Interviewer: A lone arginine stands among the acidic and hydrophobic residues of this site, on a histidine kinase/HSP90-like ATPase domain-containing protein from Streptosporangiaceae.

The target sequence is: MQREFPGLAEQVPAARAWVLACLPSGCPRAADVALVLTELVTNAVIHSASGAPGGSFRVQVEVTPGAVTLAVIDQGPALVPVPREPDESGWGLACIVGDLADGYEVIDDSAGRTVWCLLEWSPAP

The starting design, an 84-residue minibinder, is: PDAIERAYRKEMNAADKVPNPSPIILHLQFMARRYYNSVLRLRAAKAAAEGDEKLVARIQILEDGATDDAYFYLGTLKRHIDAQ

Structure prediction before any mutation:
């Protein structure tokens, strides 16, 4: 499943709602998926060409038994990079994704940047 | 005070009491503060646009989005504090 969104800040809640609607009912990782997706999409809107006038980003969701793969495809580096604030964690995306995702890959080429994340369900104790 | 302000004060005060907060908690505090400040700025811009119905409607869309994200980060922050 995939959907394209305008690279606008007000689209972040829409992308979050869309991804959650793609998940199976009662998904035990739904809160983690919501956070990972929100961080990836926010990065695309703030720090990539997807946030420029007319820009867009694409979200892909692949649900398999006991897992979900998320991908956010942005339009590559911003022409005018937004400086990170002195108190902005800068490492927030890497921390959130590295801590919550069971797999993570960045594909960065001249056509754009794709961030893939795998989240697997843990068995209940 | 309105609902988002009450939620913001409650969760940020709780986060301030966490000893040795994880990097995730620090990041969630930062993002919650960023979006709450955006709500405040958009409310001021909406008040300044009084009388321009099209502009007010556009600012309201931005404010609604920022409010949704502020609630999302505050709720996520609470969840991570409770789990720590």
């Amino acid at each position: 499943m995939q959907r394209e969104f305008p690279g606008l800040a007000e689209q972040v809640p829409a992308a979050r709602a869309w991804v959650l609607a793609c998940l199976p009912s009662g998904c035990p990782r739904a809160a983690d998926v919501a956070l990972v997706l929100t961080e990836l999409v926010t990065n695309a809107v703030i720090h990539s060409a997807s946030g420029a006038p007319g820009g867009s980003f694409r979200v892909q969701v692949e649900v398999t038994p006991g897992a979900v793969t998320l991908a956010v495809i942005d339009q590559g580096p911003a022409l005018v990079p937004v400086p990170r604030e002195p108190d902005e964690s800068g490492w927030g995306l890497a921390c959130i994704v590295g801590d919550l995702a069971d797999g993570y890959e960045v594909i960065d080429d001249s056509a754009g940047r794709t961030v893939w994340c795998l989240l697997e369900w843990s068995p209940a104790p | 005070p309105d609902a988002i302000e009450r939620a913001y004060r409650k969760e940020m005060n709780a986060a301030d009491k966490v000893p040795n907060p994880s990097p995730i908690i620090l990041h969630l505090q930062f993002m919650a503060r960023r979006y709450y400040n955006s709500v405040l700025r958009l409310r001021a811009a909406k008040a300044a646009a009084e009388g321009d119905e099209k502009l007010v409607a556009r600012i309201q869309i931005l404010e609604d989005g920022a409010t949704d994200d502020a609630y999302f980060y505050l709720g996520t922050l609470k969840r991570h504090i409770d789990a720590q």

How do they meet?

Designer: The binder's helix 3 lies across that arginine, target R16, and nearby P13, L35 and T38. Its helix 2 reaches target E39, I96 and an acidic loop around E88. All the structures and binding effects here are predictions, not measurements, and may be mistaken. Each mutant is compared with the reference, the best design so far.

Interviewer: What does D to L at binder position 69 do?

Designer: Predicted binding is weaker. In helix 3, D69 forms a salt bridge with target R16 and rests against V12 and P13. Leucine only grazes the target. Binder D68 picks up a bridge to R16, but apparently does not make up the loss.

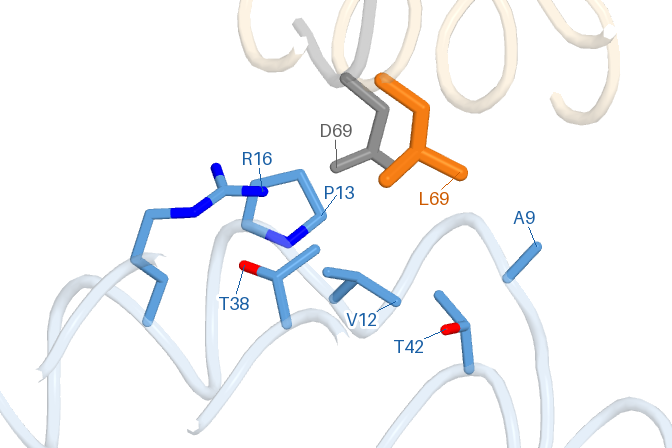
D to L at position 69 near target V12, P13 and R16, with the old side chain gray, the new one orange and target residues blue. Throughout, dashed lines are the polar contacts of just the one model drawn; the discussion ignores those that don't recur across predictions.

Interviewer: And Y to Q at position 35?

Designer: That mutant has much weaker predicted binding. Binder Y35, in helix 2, only brushes target T42, and the mutant cannot be placed reliably on the target. So light a contact does not explain the loss.

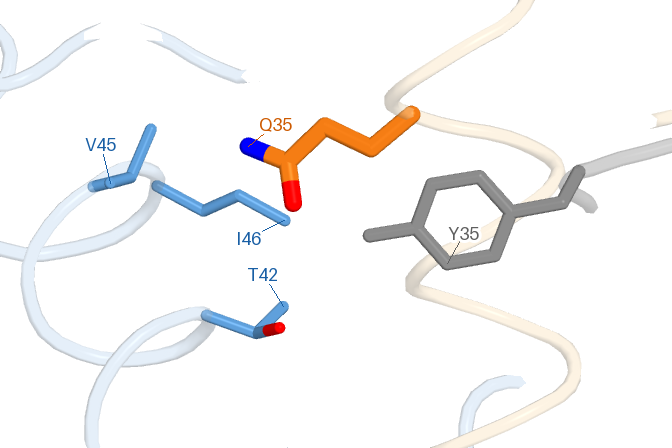
Y to Q at position 35, overlaid on the reference pose, with target T42, V45 and I46.

Interviewer: What about R to E at position 79?

Designer: Binding is predicted to be weaker. R79, in helix 3, just reaches target A31, and the mutant's placement is uncertain. Target D32 is nearby, so a negative charge may be unwelcome here.

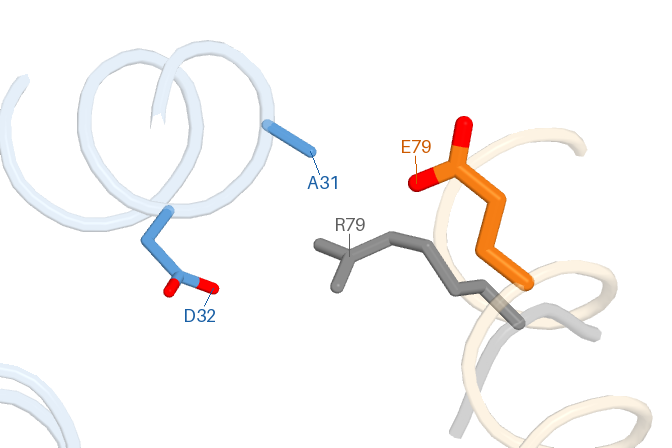
R to E at position 79, with target A31 and D32.

Interviewer: How does L to E at position 62 fare?

Designer: Predicted binding is much stronger, and this mutant becomes the reference. The leucine in helix 3 hardly meets target E10, while the glutamate sits close to it. Like charges should repel, so the contacts do not account for the gain.

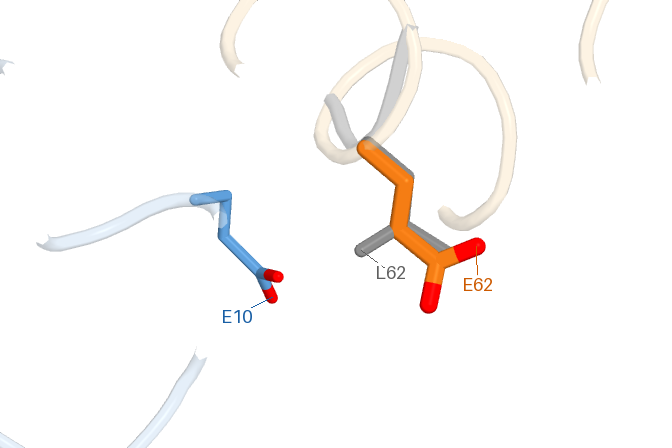
L to E at position 62, with target E10.

Interviewer: What happens with D to R at position 69?

Designer: Predicted binding becomes much weaker. The aspartate pairs with target R16 and touches P13, whereas the arginine mutant has no dependable bound arrangement. Leucine merely removes the negative charge; arginine reverses it and probably repels R16.

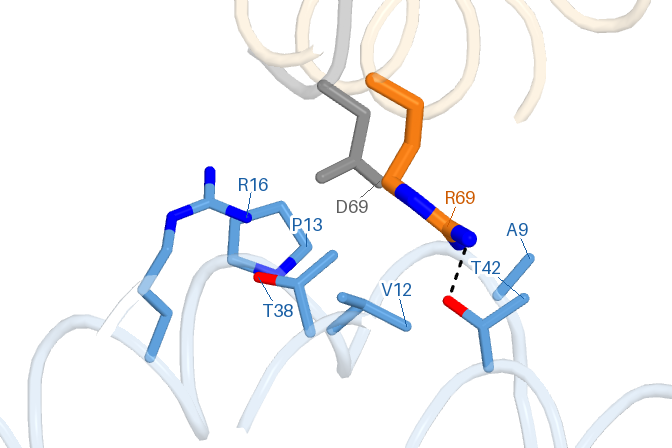
D to R at position 69, with target V12, P13 and R16.

Interviewer: And H to W at position 80?

Designer: Predicted binding is about the same, so the reference stays. H80, in helix 3, skims target L35, while tryptophan leans on target L100. Trading one hydrophobic neighbour for another may bring little net benefit.

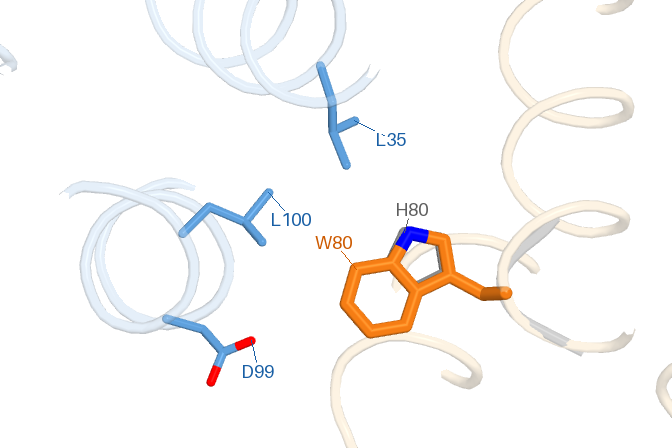
H to W at position 80, with target L35, D99 and L100.

Interviewer: What does G to N at position 65 do?

Designer: It makes predicted binding much weaker. G65 lies where helix 3 passes target E10 and P13, touching them lightly. The mutant has no reliable placement, but a side chain here may get in the way of a close approach.

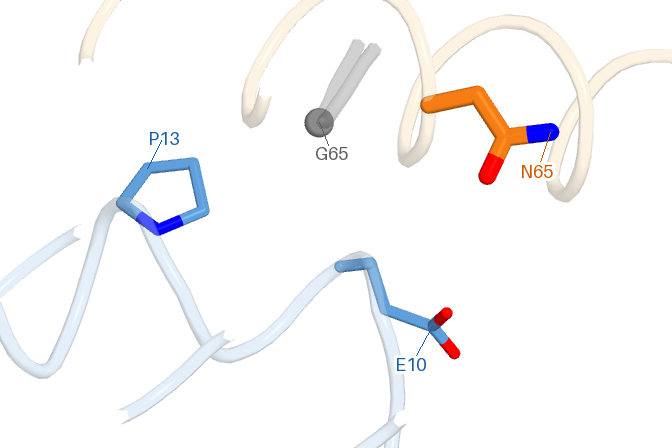
G to N at position 65, overlaid on the reference pose, with target E10 and P13.

Interviewer: And G to V at position 65?

Designer: Again predicted binding is much weaker, with no trustworthy bound structure. A polar and a hydrophobic replacement both fare badly, which suggests that the problem is room beside target E10 and P13.

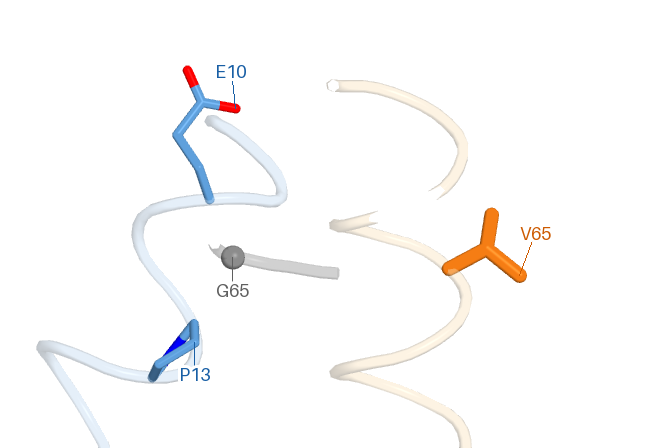
G to V at position 65, overlaid on the reference pose, with target E10 and P13.

Interviewer: What about P to K at position 19?

Designer: Predicted binding is essentially unchanged, and the mutation is not kept. This is a binder loop position where neither residue makes lasting contact with the target.

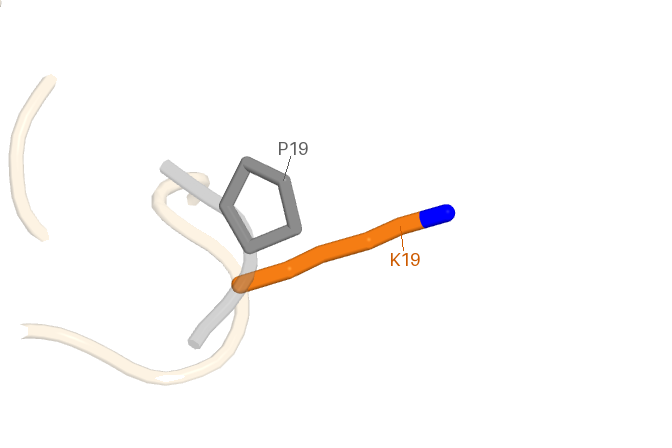
P to K at position 19, with no target residue close enough to be drawn.

Interviewer: Suppose D to E at position 68 comes with Y to I at position 73?

Designer: Together they give much weaker predicted binding. In the reference's helix 3, D68 rests on target P13, while Y73 lies against T38 and hydrogen-bonds to E39. The mutant's position on the target is unresolved. Isoleucine cannot make that hydrogen bond, a plausible cost, but either mutation could be responsible.

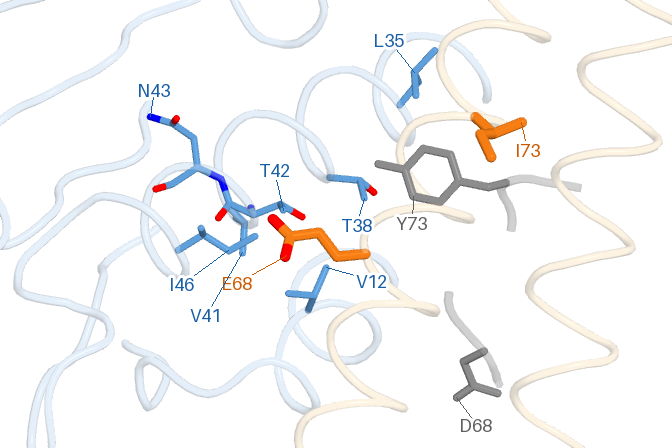
Y to I at position 73 and D to E at position 68, overlaid on the reference pose, with target residues including V12, L35, T38 and T42.

Interviewer: How about L to S at position 28?

Designer: Binding is predicted to be much weaker. L28 reaches from helix 2 to target L35, and the serine mutant does not settle convincingly on the target. A small polar side chain probably cannot replace that hydrophobic contact.

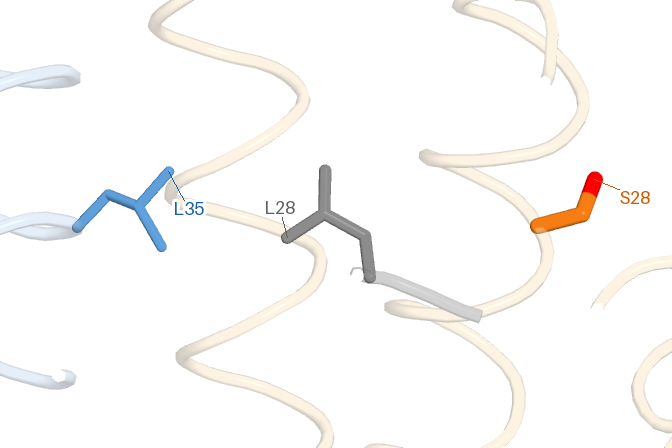
L to S at position 28, overlaid on the reference pose, with target L35.

Interviewer: What of I to F at position 24 with H to F at position 27?

Designer: Predicted binding is much weaker for this pair in helix 2. I24 fits against target I96 and D99, while H27 hydrogen-bonds to target E39 and nestles by W91 and I96. The mutant's contacts cannot be assigned with confidence. Phenylalanine might crowd position 24 and cannot supply the hydrogen bond at 27, but the effects are not separated.

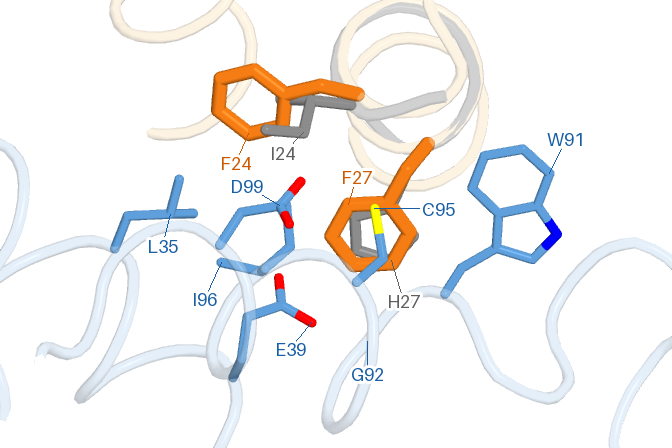
H to F at position 27 and I to F at position 24, overlaid on the reference pose, with target E39, W91, I96 and D99.

Interviewer: And R to A at position 34 with D to S at position 68?

Designer: There is little change in predicted binding, and the reference stands. Alanine gives up the salt bridge from helix 2 to target E88, while serine keeps the aspartate's contact with target P13. That bridge looks dispensable, unless the mutations offset each other.

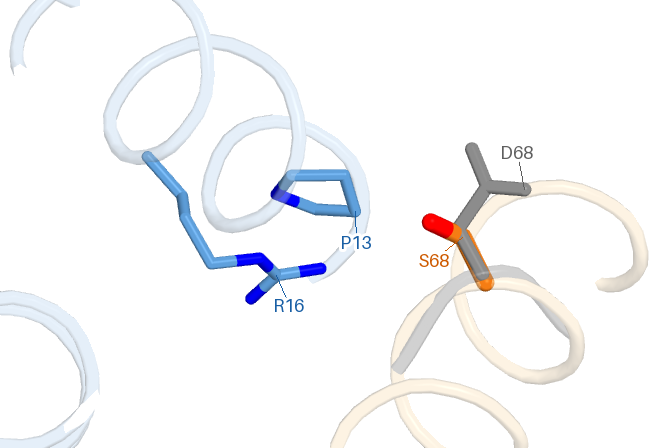
D to S at position 68, with target P13 and R16.

Interviewer: What does H to F at position 80 do?

Designer: Predicted binding is stronger, making this the new reference. Where histidine only skims target L35, phenylalanine sits against both L35 and L100. Tryptophan engages just L100, so the benefit seems to come from a hydrophobic ring that suits both leucines at once.

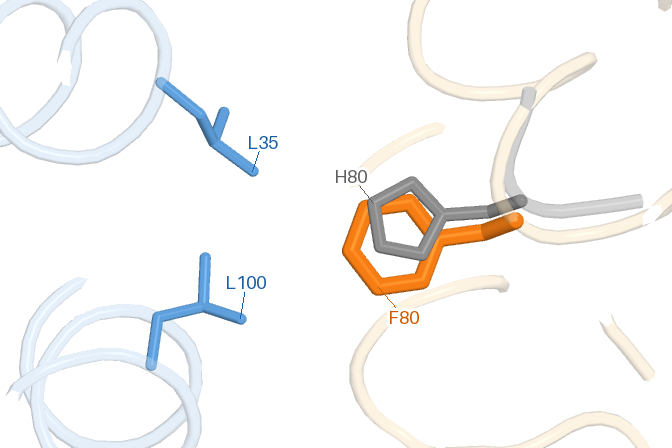
H to F at position 80, with target L35 and L100.

Interviewer: How about P to K at position 23 with Y to T at position 35?

Designer: The pair gives stronger predicted binding, and both helix 2 mutations are carried forward. Lysine, like proline, only brushes target C95, and threonine loses the tyrosine's faint contact with target T42. Elsewhere, binder F30 gains contact with target E85, while binder I61 leaves target E10. Lysine may suit the acidic surroundings, but these contacts offer no clear explanation, and neither mutation can take the credit alone. Despite the glutamine result, tyrosine is evidently not required at 35 in this combination.

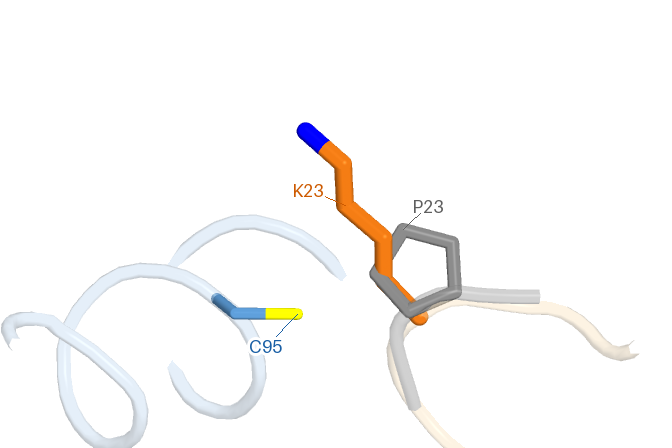
P to K at position 23, with target C95.

Interviewer: What happens with R to A at position 79?

Designer: Predicted binding is much weaker. In the current reference, R79 lies against target A31 and forms a salt bridge with D32. Alanine holds neither, and binder F80 also loses target L100. Along with the glutamate mutant, this suggests that a long, positive side chain secures this end of helix 3.

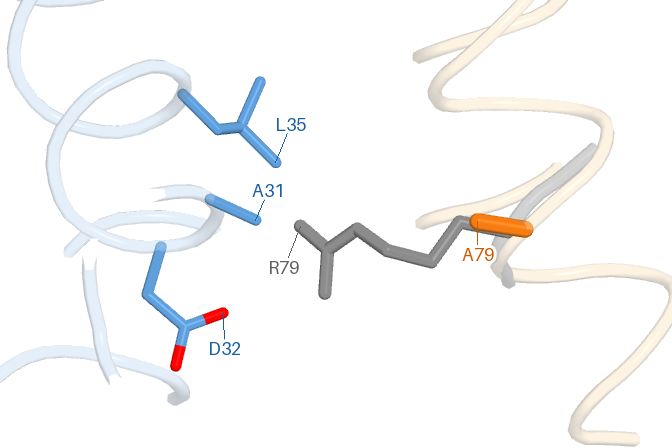
R to A at position 79, with target A31, D32 and L35.

Interviewer: And T to S at position 76?

Designer: Predicted binding holds about level, so threonine stays. T76, in helix 3, rests on target L35, which serine scarcely reaches. New contacts may compensate: binder I24 meets target C95, binder I61 regains target E10, and binder D68 bridges to target R16.

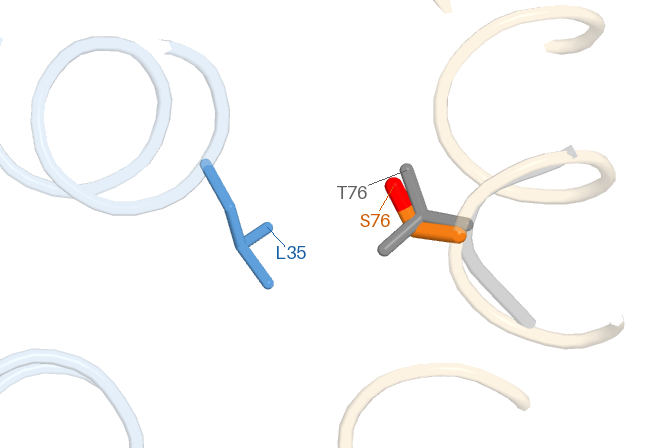
T to S at position 76, with target L35.

Interviewer: What about T to L at position 76?

Designer: Here predicted binding is much weaker. Leucine still contacts target L35, but binder R79 loses its bridge to target D32, and binder F80 loses target L35 and L100. Since serine is tolerated, the likely trouble is bulk that pushes this end of the helix away.

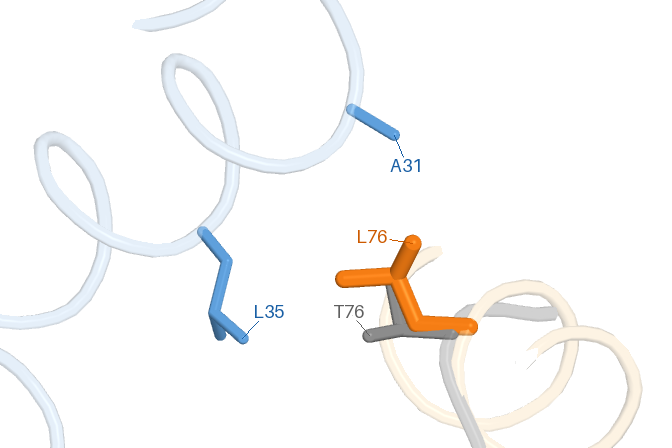
T to L at position 76, with target A31 and L35.

Interviewer: And R to L at position 79 with F to L at position 80?

Designer: That mutant's predicted binding is much weaker. Neither leucine keeps a stable contact, so the arginine's hold on target A31 and D32 goes, as does the ring's on L35 and L100. Binder T76 also parts from target L35. Hydrophobicity alone seems insufficient, though each mutation's share is unknown.

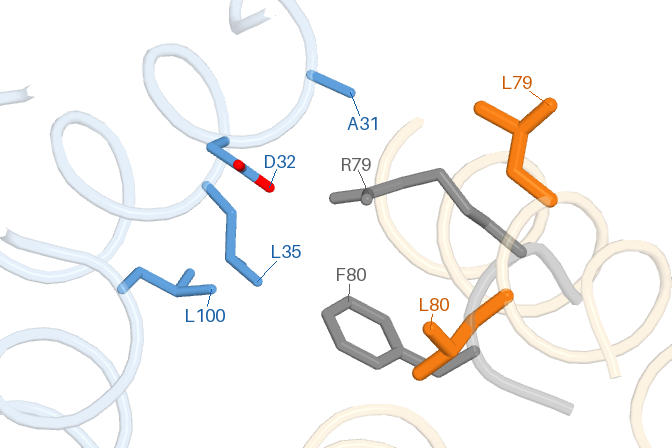
R to L at position 79 and F to L at position 80, with target A31, D32, L35 and L100.

Interviewer: Which design comes out best overall?

Designer: The one combining L to E at position 62, H to F at position 80, P to K at position 23 and Y to T at position 35. Its predicted binding is much stronger than the starting design's, and its interface is modelled with confidence.

Its sequence is: PDAIERAYRKEMNAADKVPNPSKIILHLQFMARRTYNSVLRLRAAKAAAEGDEKLVARIQIEEDGATDDAYFYLGTLKRFIDAQ

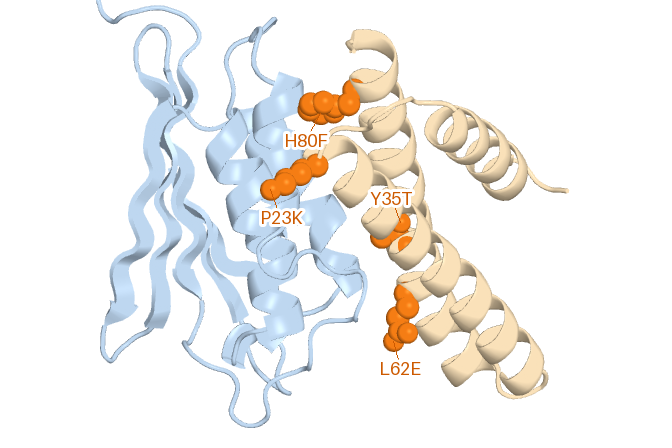
The whole final complex, with the target pale blue, the binder pale orange and the side chains that differ from the start as orange spheres.

Interviewer: So what does this target want from a binder?

Designer: The predictions favor complementary charges along helix 3: aspartate at binder position 69 for target R16, and arginine at 79 for target D32. Around target L35 they favor hydrophobic side chains, with phenylalanine at 80 also reaching L100, and leucine over serine at 28, although that leucine's contact is not evident in the final complex. Binder F72 covers target R16, A34, L35 and T38, but no mutant tests it. Binder I24 against target I96, and the hydrogen bonds from binder H27 and Y73 to target E39, look worth keeping, on the evidence of paired mutations only. Glutamate at 62 is favored without a clear structural reason, as is lysine at 23 together with threonine at 35.

They also favor staying small in places, with glycine at 65 and threonine or serine at 76. What they argue against is adding bulk at those positions, or removing or reversing the charge at 69 or 79.